The target was a DUF2442 domain-containing protein from Eubacteriales, a member of a family named for its uncharacterized function. The binder was a nanobody, a single antibody domain that makes contact mainly through three loops, CDR1 to CDR3. Residues in both proteins are numbered sequentially along the chains shown.

Target sequence: MAGKKQEKDIPMIQTVTPLDHYRLHIELGSGSVLELNMENRLRTNRYCDLNSDAVFRSAVTDGTKIIFATGDNDELEIFAREAVGMAMKAPGESVCILHIQPLENGRLRLEMKSGSTLTLNMENRLHTIRYSPLKEPEVLQSVSTDGENLFFGDVLNIDAEELTNLALTVPPAVKENEAK

Starting binder sequence: QVQLVESGGGLVQAGGSLRLSCAASGNLFDILRMGWYRQTPGSQRELVATILMSESIGAGNTNYVDSVKGRFTISGDNAKNTVYLQMSSLKPEDTAVYYCNLLQRGPSGYGVEKYWGQGTQVTVSS

Backbone model:
Amino acid sequence: MAGKKQEKDIPMIQTVTPLDHYRLHIELGSGSVLELNMENRLRTNRYCDLNSDAVFRSAVTDGTKIIFATGDNDELEIFAREAVGMAMKAPGESVCILHIQPLENGRLRLEMKSGSTLTLNMENRLHTIRYSPLKEPEVLQSVSTDGENLFFGDVLNIDAEELTNLALTVPPAVKENEAK
Amino acid sequence: QVQLVESGGGLVQAGGSLRLSCAASGNLFDILRMGWYRQTPGSQRELVATILMSESIGAGNTNYVDSVKGRFTISGDNAKNTVYLQMSSLKPEDTAVYYCNLLQRGPSGYGVEKYWGQGTQVTVSS
Repeated sequence: MAGKKQEKDIPMIQTVTPLDHYRLHIELGSGSVLELNMENRLRTNRYCDLNSDAVFRSAVTDGTKIIFATGDNDELEIFAREAVGMAMKAPGESVCILHIQPLENGRLRLEMKSGSTLTLNMENRLHTIRYSPLKEPEVLQSVSTDGENLFFGDVLNIDAEELTNLALTVPPAVKENEAK
Repeated sequence: QVQLVESGGGLVQAGGSLRLSCAASGNLFDILRMGWYRQTPGSQRELVATILMSESIGAGNTNYVDSVKGRFTISGDNAKNTVYLQMSSLKPEDTAVYYCNLLQRGPSGYGVEKYWGQGTQVTVSS
């Protein structure tokens, strides 16, 4: 298989797929999935070249960033943390989470005011002390937000910075005899 | 080191056809994308067409700017690390230097290496 990475080097960005309406489907090394809305940024100097459908659909990843075929000066690049940041907040605004939907297998779908969504993978973190309460369906289903934080009853509070880190960080491997 | 060798440019009358070729050689590892760009004096190089080259990301997918759609066809030969640009129904506004571009993943598994050809002149007379 050409292009398969070595087993221990999981990239921050696994895949990028351009979608209609200037959205990017991004699979992250954490197992999280980002659907990034770029439409609200196309009028800015930095991203205006993406108005060209051919440039937008030229997107590829080297594992740390998304690269577009923009011209002869510099290729437009979006780093993984930058992509999550753009999903979390629209230009000139603060973080605003509108809706949270618990999913199967320890996942949470976050819909942001920016028009982006983040499907956060918590599955490989449920063995840790901080996140183990999320093993209980009642705790997971209790999730609420004030727009910037997630609250799981009185048990766990996750802020936007922690959400960003969870989306970007590949969790440590769990060996058979070292779980819990 | 990667080298790109372009060929096929020249002078052609409007309505005519040309076929550009670009062969890549050297330390090729994991080519992500190849493409054609063009440039007129005083302007930035503009994208013309791209083709994905990596089996892991949908080799064979092509994209074109609107101004050449339906007239130009990019194609590739992964075994030879070569791309072609078949240009048909050429117009005077297609006159430019055409450059081949190659993006490949670095051997460490991160980062990219970017290479440009020297360019080939295409001149379309009216």

The site on the target combined the end of a helix (Asp53 to Ser58), the loop after it (Ala59 to Gly63), a strand carrying Lys65 and Ile67, and a second loop running from Ala69 to Glu75. It therefore offered small greasy patches (Val60, Ile67, Ala69) ringed by acidic side chains (Asp62, Asp72, Glu75). In the starting model, binder Arg33 in CDR1 paired with target Glu75 and hydrogen-bonded to the backbone of Ser58. In CDR3, Arg105 hydrogen-bonded to the backbone of Asp62, Val112 lay against Asp62 and Ile67, and Lys114 lay against Glu75. Framework residues Tyr37, Arg45 and Leu47 covered Gly71, Asp72 and the helix end. All structures and all changes in binding were computed; none was measured.

## Round 1: V112T

If V112T was applied to the binder, binding was predicted to go up. Position 112 is in CDR3. Both the original valine and the new threonine rested on target Asp62 and Ile67, so the contacts themselves did not change. Threonine is nearly the same size as valine but carries a hydroxyl, which may suit a spot that is half acidic and half greasy. V112T became the baseline.

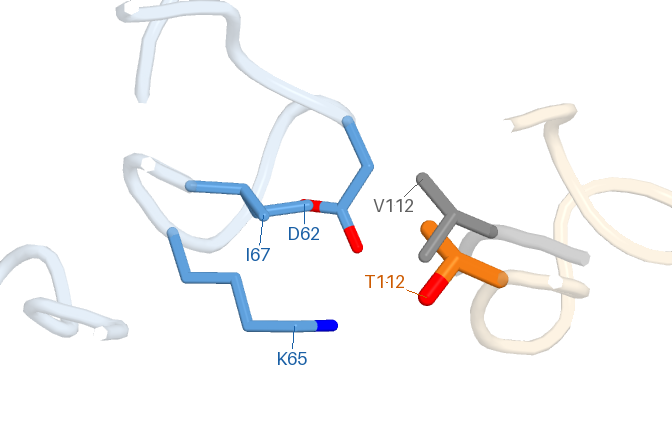
V112T beside target Asp62, Lys65 and Ile67, with the old side chain in gray, the new one in orange and the target's residues in blue. Throughout, dashed lines are the polar contacts of just the one model drawn; the discussion ignores those that don't recur across predictions.

## Round 2: R33K + L103V

It was the R33K + L103V variant whose binding was assessed here, and that binding was predicted to be far weaker than the baseline's. In the baseline, Arg33 (CDR1) hydrogen-bonded to the backbone of target Ser58 and Ile67, paired with Glu75, and covered Val60 and Ala69. Leu103 (CDR3) sat on Ile67. The variant gave no reliable placement, so its new contacts could not be read. Lysine keeps the positive charge but has fewer groups for hydrogen bonding, which may have mattered; the shorter valine may have contributed too. The baseline was kept.

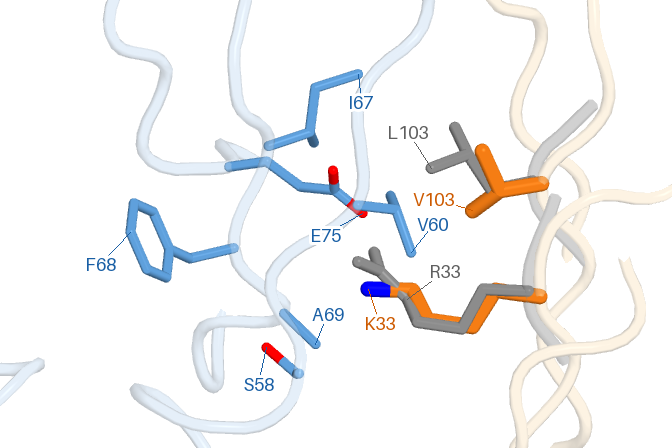
R33K + L103V laid onto the earlier design's pose, with target Ser58, Val60, Ile67, Phe68, Ala69 and Glu75.

## Round 3: D30S + E113D

With D30S + E113D, the hold of the binder on the target was predicted to tighten. Neither residue 30 (CDR1) nor residue 113 (CDR3) had a steady target contact before or after. Elsewhere, binder Lys114 gained a hydrogen bond to the backbone of target Asp72, while Ile57 came away from Val60. One possible reason is that D30S removed a negative charge from a binder facing an acidic site, but the contacts did not settle the matter, nor how the two substitutions shared the gain. Both were carried into the baseline.

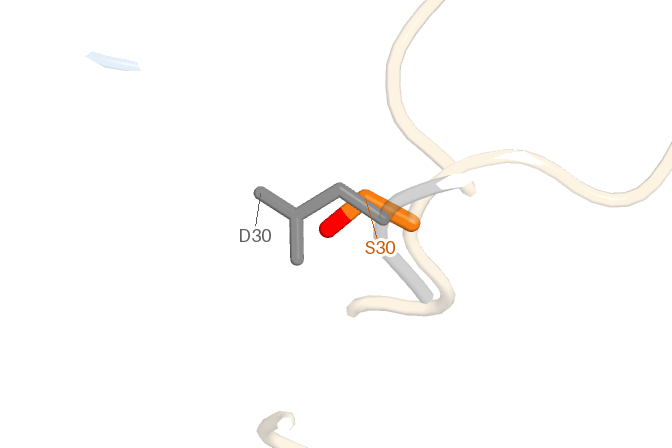
D30S in CDR1, where no target residue is close enough to be drawn.

## Round 4: L32M + L52V

The complex between the target and the L32M + L52V variant was predicted to bind far less tightly than the baseline. Leu32 (CDR1) had covered target Val60 and Asp62; methionine kept both and added Thr61. Leu52 (CDR2) had only grazed Ser58 and Val60, and valine kept just a light touch on Val60. The smaller side chain at 52 may have left the greasy patch less well filled, though such a modest change in contacts hardly accounts for so large a drop. The baseline stood.

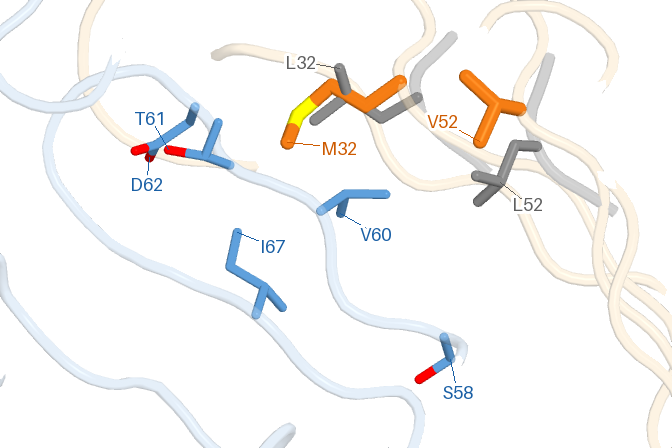
L32M + L52V near target Ser58, Val60, Thr61, Asp62 and Ile67.

## Round 5: L52N

If L52N was applied to the binder, binding was predicted to go down sharply. This round tested position 52 alone. The baseline leucine made light contact with target Ser58 and Val60, whereas the asparagine variant had no dependable pose. Asparagine is polar, and a likely reason for the loss is that it is a poor partner for Val60. The baseline was unchanged.

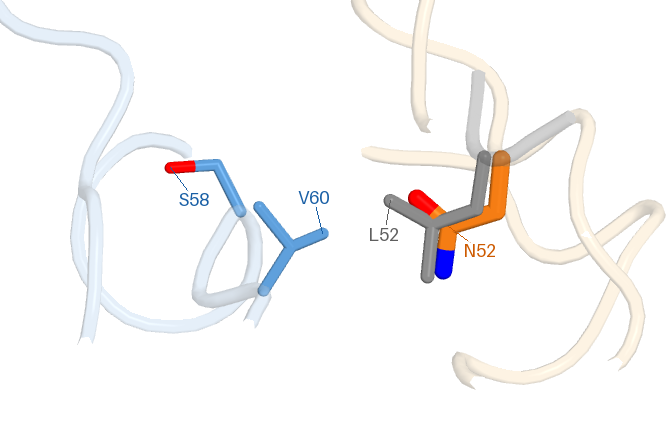
L52N laid onto the earlier design's pose, with target Ser58 and Val60.

## Round 6: T50S + K114Y

It was the T50S + K114Y variant whose binding was assessed here, and that binding was predicted to be far weaker than the baseline's. Thr50 (CDR2) had lightly touched target Ser58 and Ala69; serine kept only Ser58. Lys114 had hydrogen-bonded to the backbone of Asp72 and Asn73 and lain against Glu75, while tyrosine merely brushed Ile67, Asp74 and Glu77. Binder Leu32 and Tyr110 also lost their contacts with Val60 and Thr64. Removing a positive charge from an acidic neighborhood probably hurt, although T50S came along with it. The baseline remained.

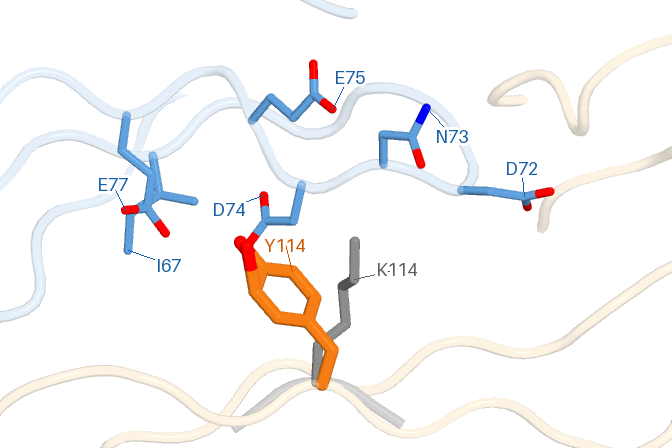
K114Y near target Ile67, Asp72, Asn73, Asp74, Glu75 and Glu77.

## Round 7: L52A + T112V

With L52A + T112V, the hold of the binder on the target was predicted to loosen greatly. The model placed the binder differently, and neither new side chain kept a steady contact: Ala52 lost Ser58 and Val60, and Val112 lost Asp62 and Ile67. Alanine offers far less greasy surface than leucine, which may have weakened the original placement. T112V undid the gain of the first round, so the two effects could not be separated. The baseline held.

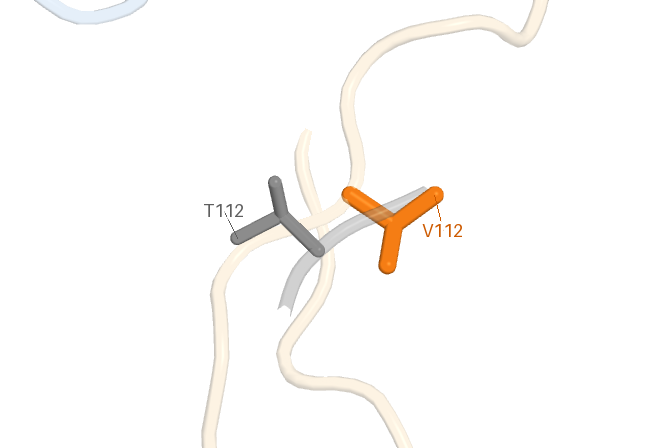
T112V, with the old binder laid onto the new pose and no target residue close enough to be drawn.

## Round 8: T50Y + L103F

The complex between the target and the T50Y + L103F variant was predicted to bind far less tightly than the baseline. On paper the contacts grew. Tyr50 hydrogen-bonded to the backbone of target Ala54, Arg57 and Ser58, and Phe103 kept Ile67 while reaching Glu75. Arg105 gained a hydrogen bond to the backbone of Thr61, but Lys114 lost its bond to the backbone of Asp72. That single loss does not explain the size of the drop. Two larger side chains may have strained the fit, but the contacts do not show it. The baseline was retained.

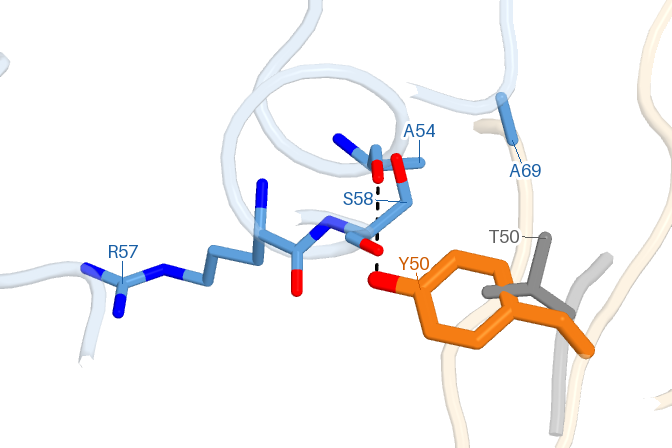
T50Y near target Ala54, Arg57, Ser58 and Ala69.

## Round 9: L103G

If L103G was applied to the binder, binding was predicted to fall steeply. Leu103 had covered target Ile67 from CDR3; with glycine, the model found no trustworthy pose. Glycine has no side chain to cover a greasy residue, and it makes a loop more flexible, so either effect could be responsible. Because this substitution was made alone, the loss belonged to position 103. The baseline stayed.

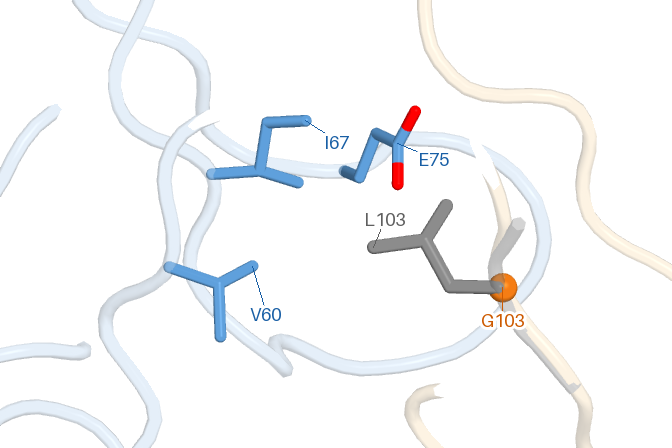
L103G laid onto the earlier design's pose, with target Val60, Ile67 and Glu75.

## Round 10: R105H

It was the R105H variant whose binding was assessed here, and that binding was predicted to be far weaker than the baseline's. Arg105 (CDR3) had rested on target Asp62 and hydrogen-bonded to its backbone. His105 had no steady contact, and the binder shifted on the target. Contacts from Tyr37 to Gly71, Leu47 to Ala69 and Lys114 to the backbone of Asp72 disappeared as well. Histidine is shorter than arginine and usually uncharged, so it was probably a weaker partner for Asp62. The baseline was unaltered.

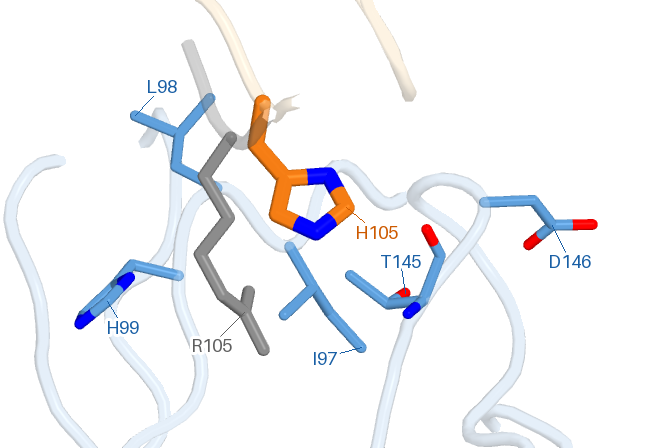
R105H, with the old binder laid onto the new pose and target Ile97, Leu98, His99, Thr145 and Asp146 drawn.

## Round 11: L32F + L103V

With L32F + L103V, the hold of the binder on the target was predicted to loosen greatly. Leu32 had covered target Val60 and Asp62, and Leu103 had covered Ile67. No pose for the variant could be trusted, so the fate of those contacts is unknown. Phenylalanine is bulkier than leucine and valine is smaller, and either mismatch could have disturbed the fit. The baseline continued.

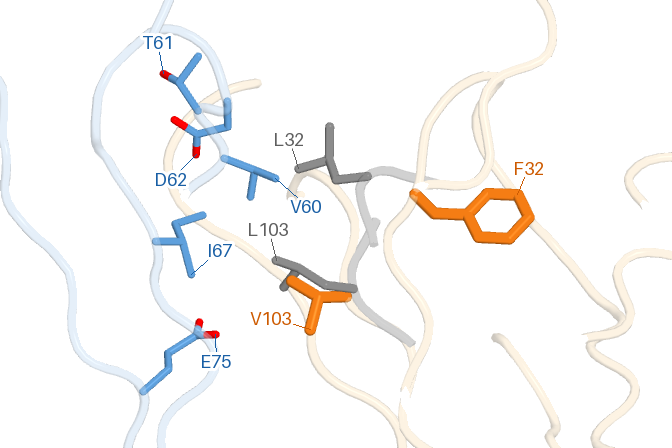
L32F + L103V laid onto the earlier design's pose, with target Val60, Thr61, Asp62, Ile67 and Glu75.

## Round 12: R105E + G111D

The complex between the target and the R105E + G111D variant was predicted to bind far less tightly than the baseline. Arg105 gave up target Asp62, and after a shift in pose Glu105 sat close to Asp20, a residue of like charge. Gly111, which had grazed Asp62 and Lys65, was replaced by an aspartate with no steady contact. Tyr37 and Lys114 also lost their contacts with Gly71 and the backbone of Asp72. Adding negative charge against an acidic surface is the likely reason. The baseline was kept.

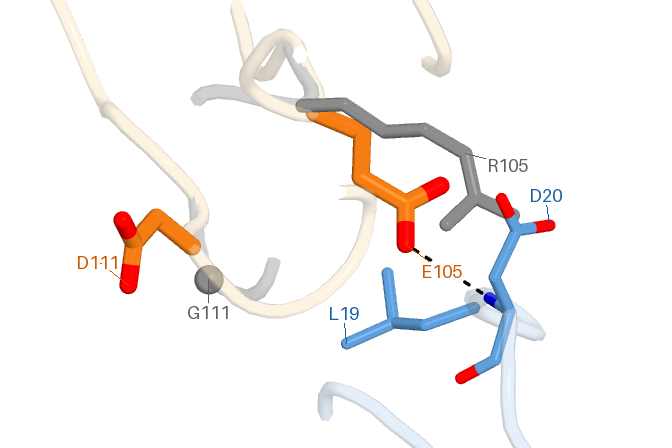
R105E + G111D, with the old binder laid onto the new pose and target Leu19 and Asp20 drawn.

## Round 13: L52F + Y110R

If L52F + Y110R was applied to the binder, binding was predicted to go down, by a smaller margin than in most of the losing rounds. Phe52 lay more fully on target Ser58 and Val60 than leucine had. Arg110 (CDR3), however, lost the contact that tyrosine had made with Thr64, and Lys114 lost its hydrogen bond to the backbone of Asp72. Those losses may have outweighed the gain at 52, though the pair was never split. The baseline stood.

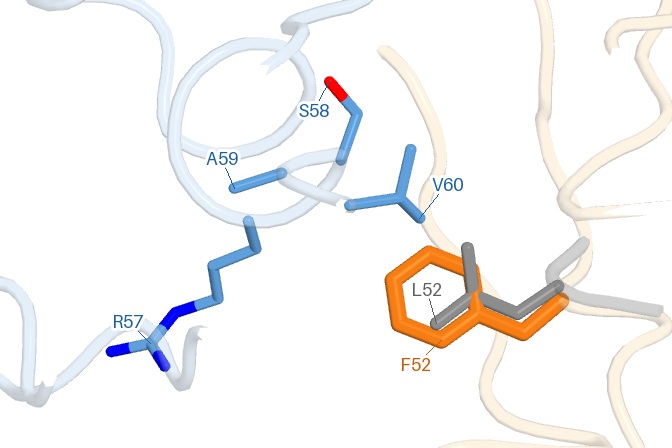
L52F near target Arg57, Ser58, Ala59 and Val60.

## Round 14: M53S + T112Y

It was the M53S + T112Y variant whose binding was assessed here, and that binding was predicted to be stronger than the baseline's. Residue 53 (CDR2) had no steady target contact as methionine or as serine. At 112, threonine had touched Asp62 and Ile67; tyrosine kept both, spread onto Lys65, Glu75 and Glu77, and hydrogen-bonded to Glu77. Tyr110 lost its contact with Thr64. A large aromatic ring with a polar hydroxyl plausibly suited this mixed surface, but a contribution from M53S cannot be excluded. Both substitutions entered the baseline.

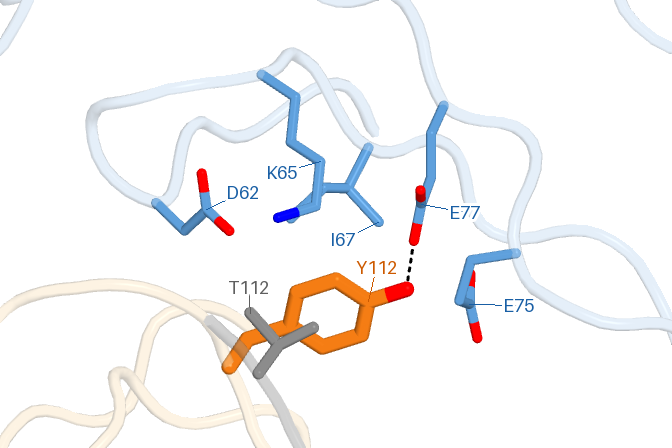
T112Y near target Asp62, Lys65, Ile67, Glu75 and Glu77.

## Round 15: R33T + G111N

With R33T + G111N, the hold of the binder on the target was predicted to loosen greatly. Arg33 had paired with target Glu75 and hydrogen-bonded to the backbone of Ser58 and Ile67; Thr33 only brushed Val60. Asn111 kept the light contacts of glycine with Asp62 and Lys65. Tyr110 regained Thr64, but Leu103 came off Ile67. Losing the long, charged side chain at 33 was the most likely cause. The baseline did not change.

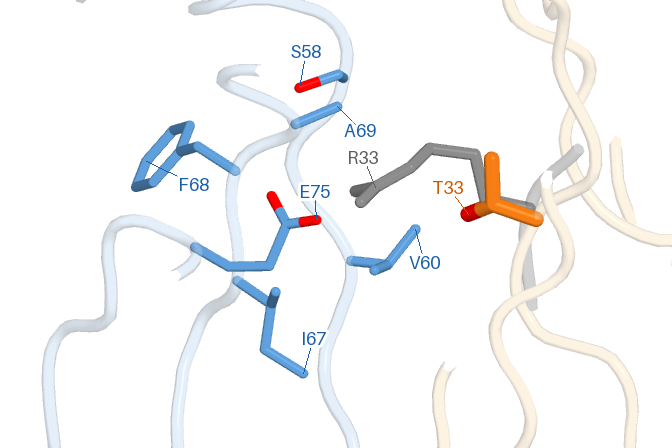
R33T near target Ser58, Val60, Ile67, Phe68, Ala69 and Glu75.

## The best design

The best design was the baseline set in round 14, carrying D30S, M53S, V112Y and E113D relative to the start. It was predicted to bind far more strongly than the starting binder, with a confidently modelled interface.

Best binder sequence: QVQLVESGGGLVQAGGSLRLSCAASGNLFSILRMGWYRQTPGSQRELVATILSSESIGAGNTNYVDSVKGRFTISGDNAKNTVYLQMSSLKPEDTAVYYCNLLQRGPSGYGYDKYWGQGTQVTVSS

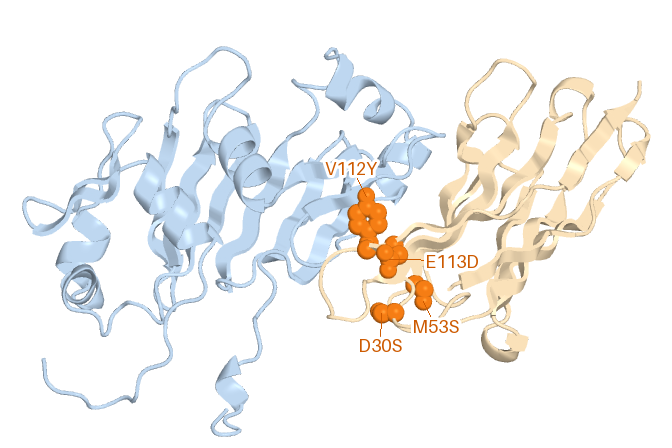
The whole complex, with the target in pale blue, the binder in pale orange and the side chains that differ from the start as orange spheres.

## What this target wants from a binder

The predictions favored positive side chains facing the acidic rim. Arginine at 33 served Glu75 and the backbone of Ser58 and Ile67, and both replacements, lysine and threonine, fared far worse, though each was tried with a partner. Arginine at 105 served the stretch around Asp62; histidine alone was enough to lose it, and glutamate, tried with G111D, did no better. Lysine at 114 appeared useful beside Glu75, on the evidence of one paired round.

Leucine was favored at 52 and 103, over Val60 and Ile67. Asparagine at 52 and glycine at 103 failed alone, and every other replacement there failed in a pair, even phenylalanine, which kept or widened the contacts. Leucine at 32 also looked best left alone, with less certainty.

Position 112 had room to improve: threonine was predicted to beat valine, and tyrosine, arriving with M53S, did better still. The gain from D30S + E113D remained unexplained by contacts. Tyr37, Arg45 and Leu47 were never varied, so their value is only inferred from the modelled interface. The predictions advise against adding negative charge near Asp62, trimming the greasy contacts, or assuming that more contact means tighter binding.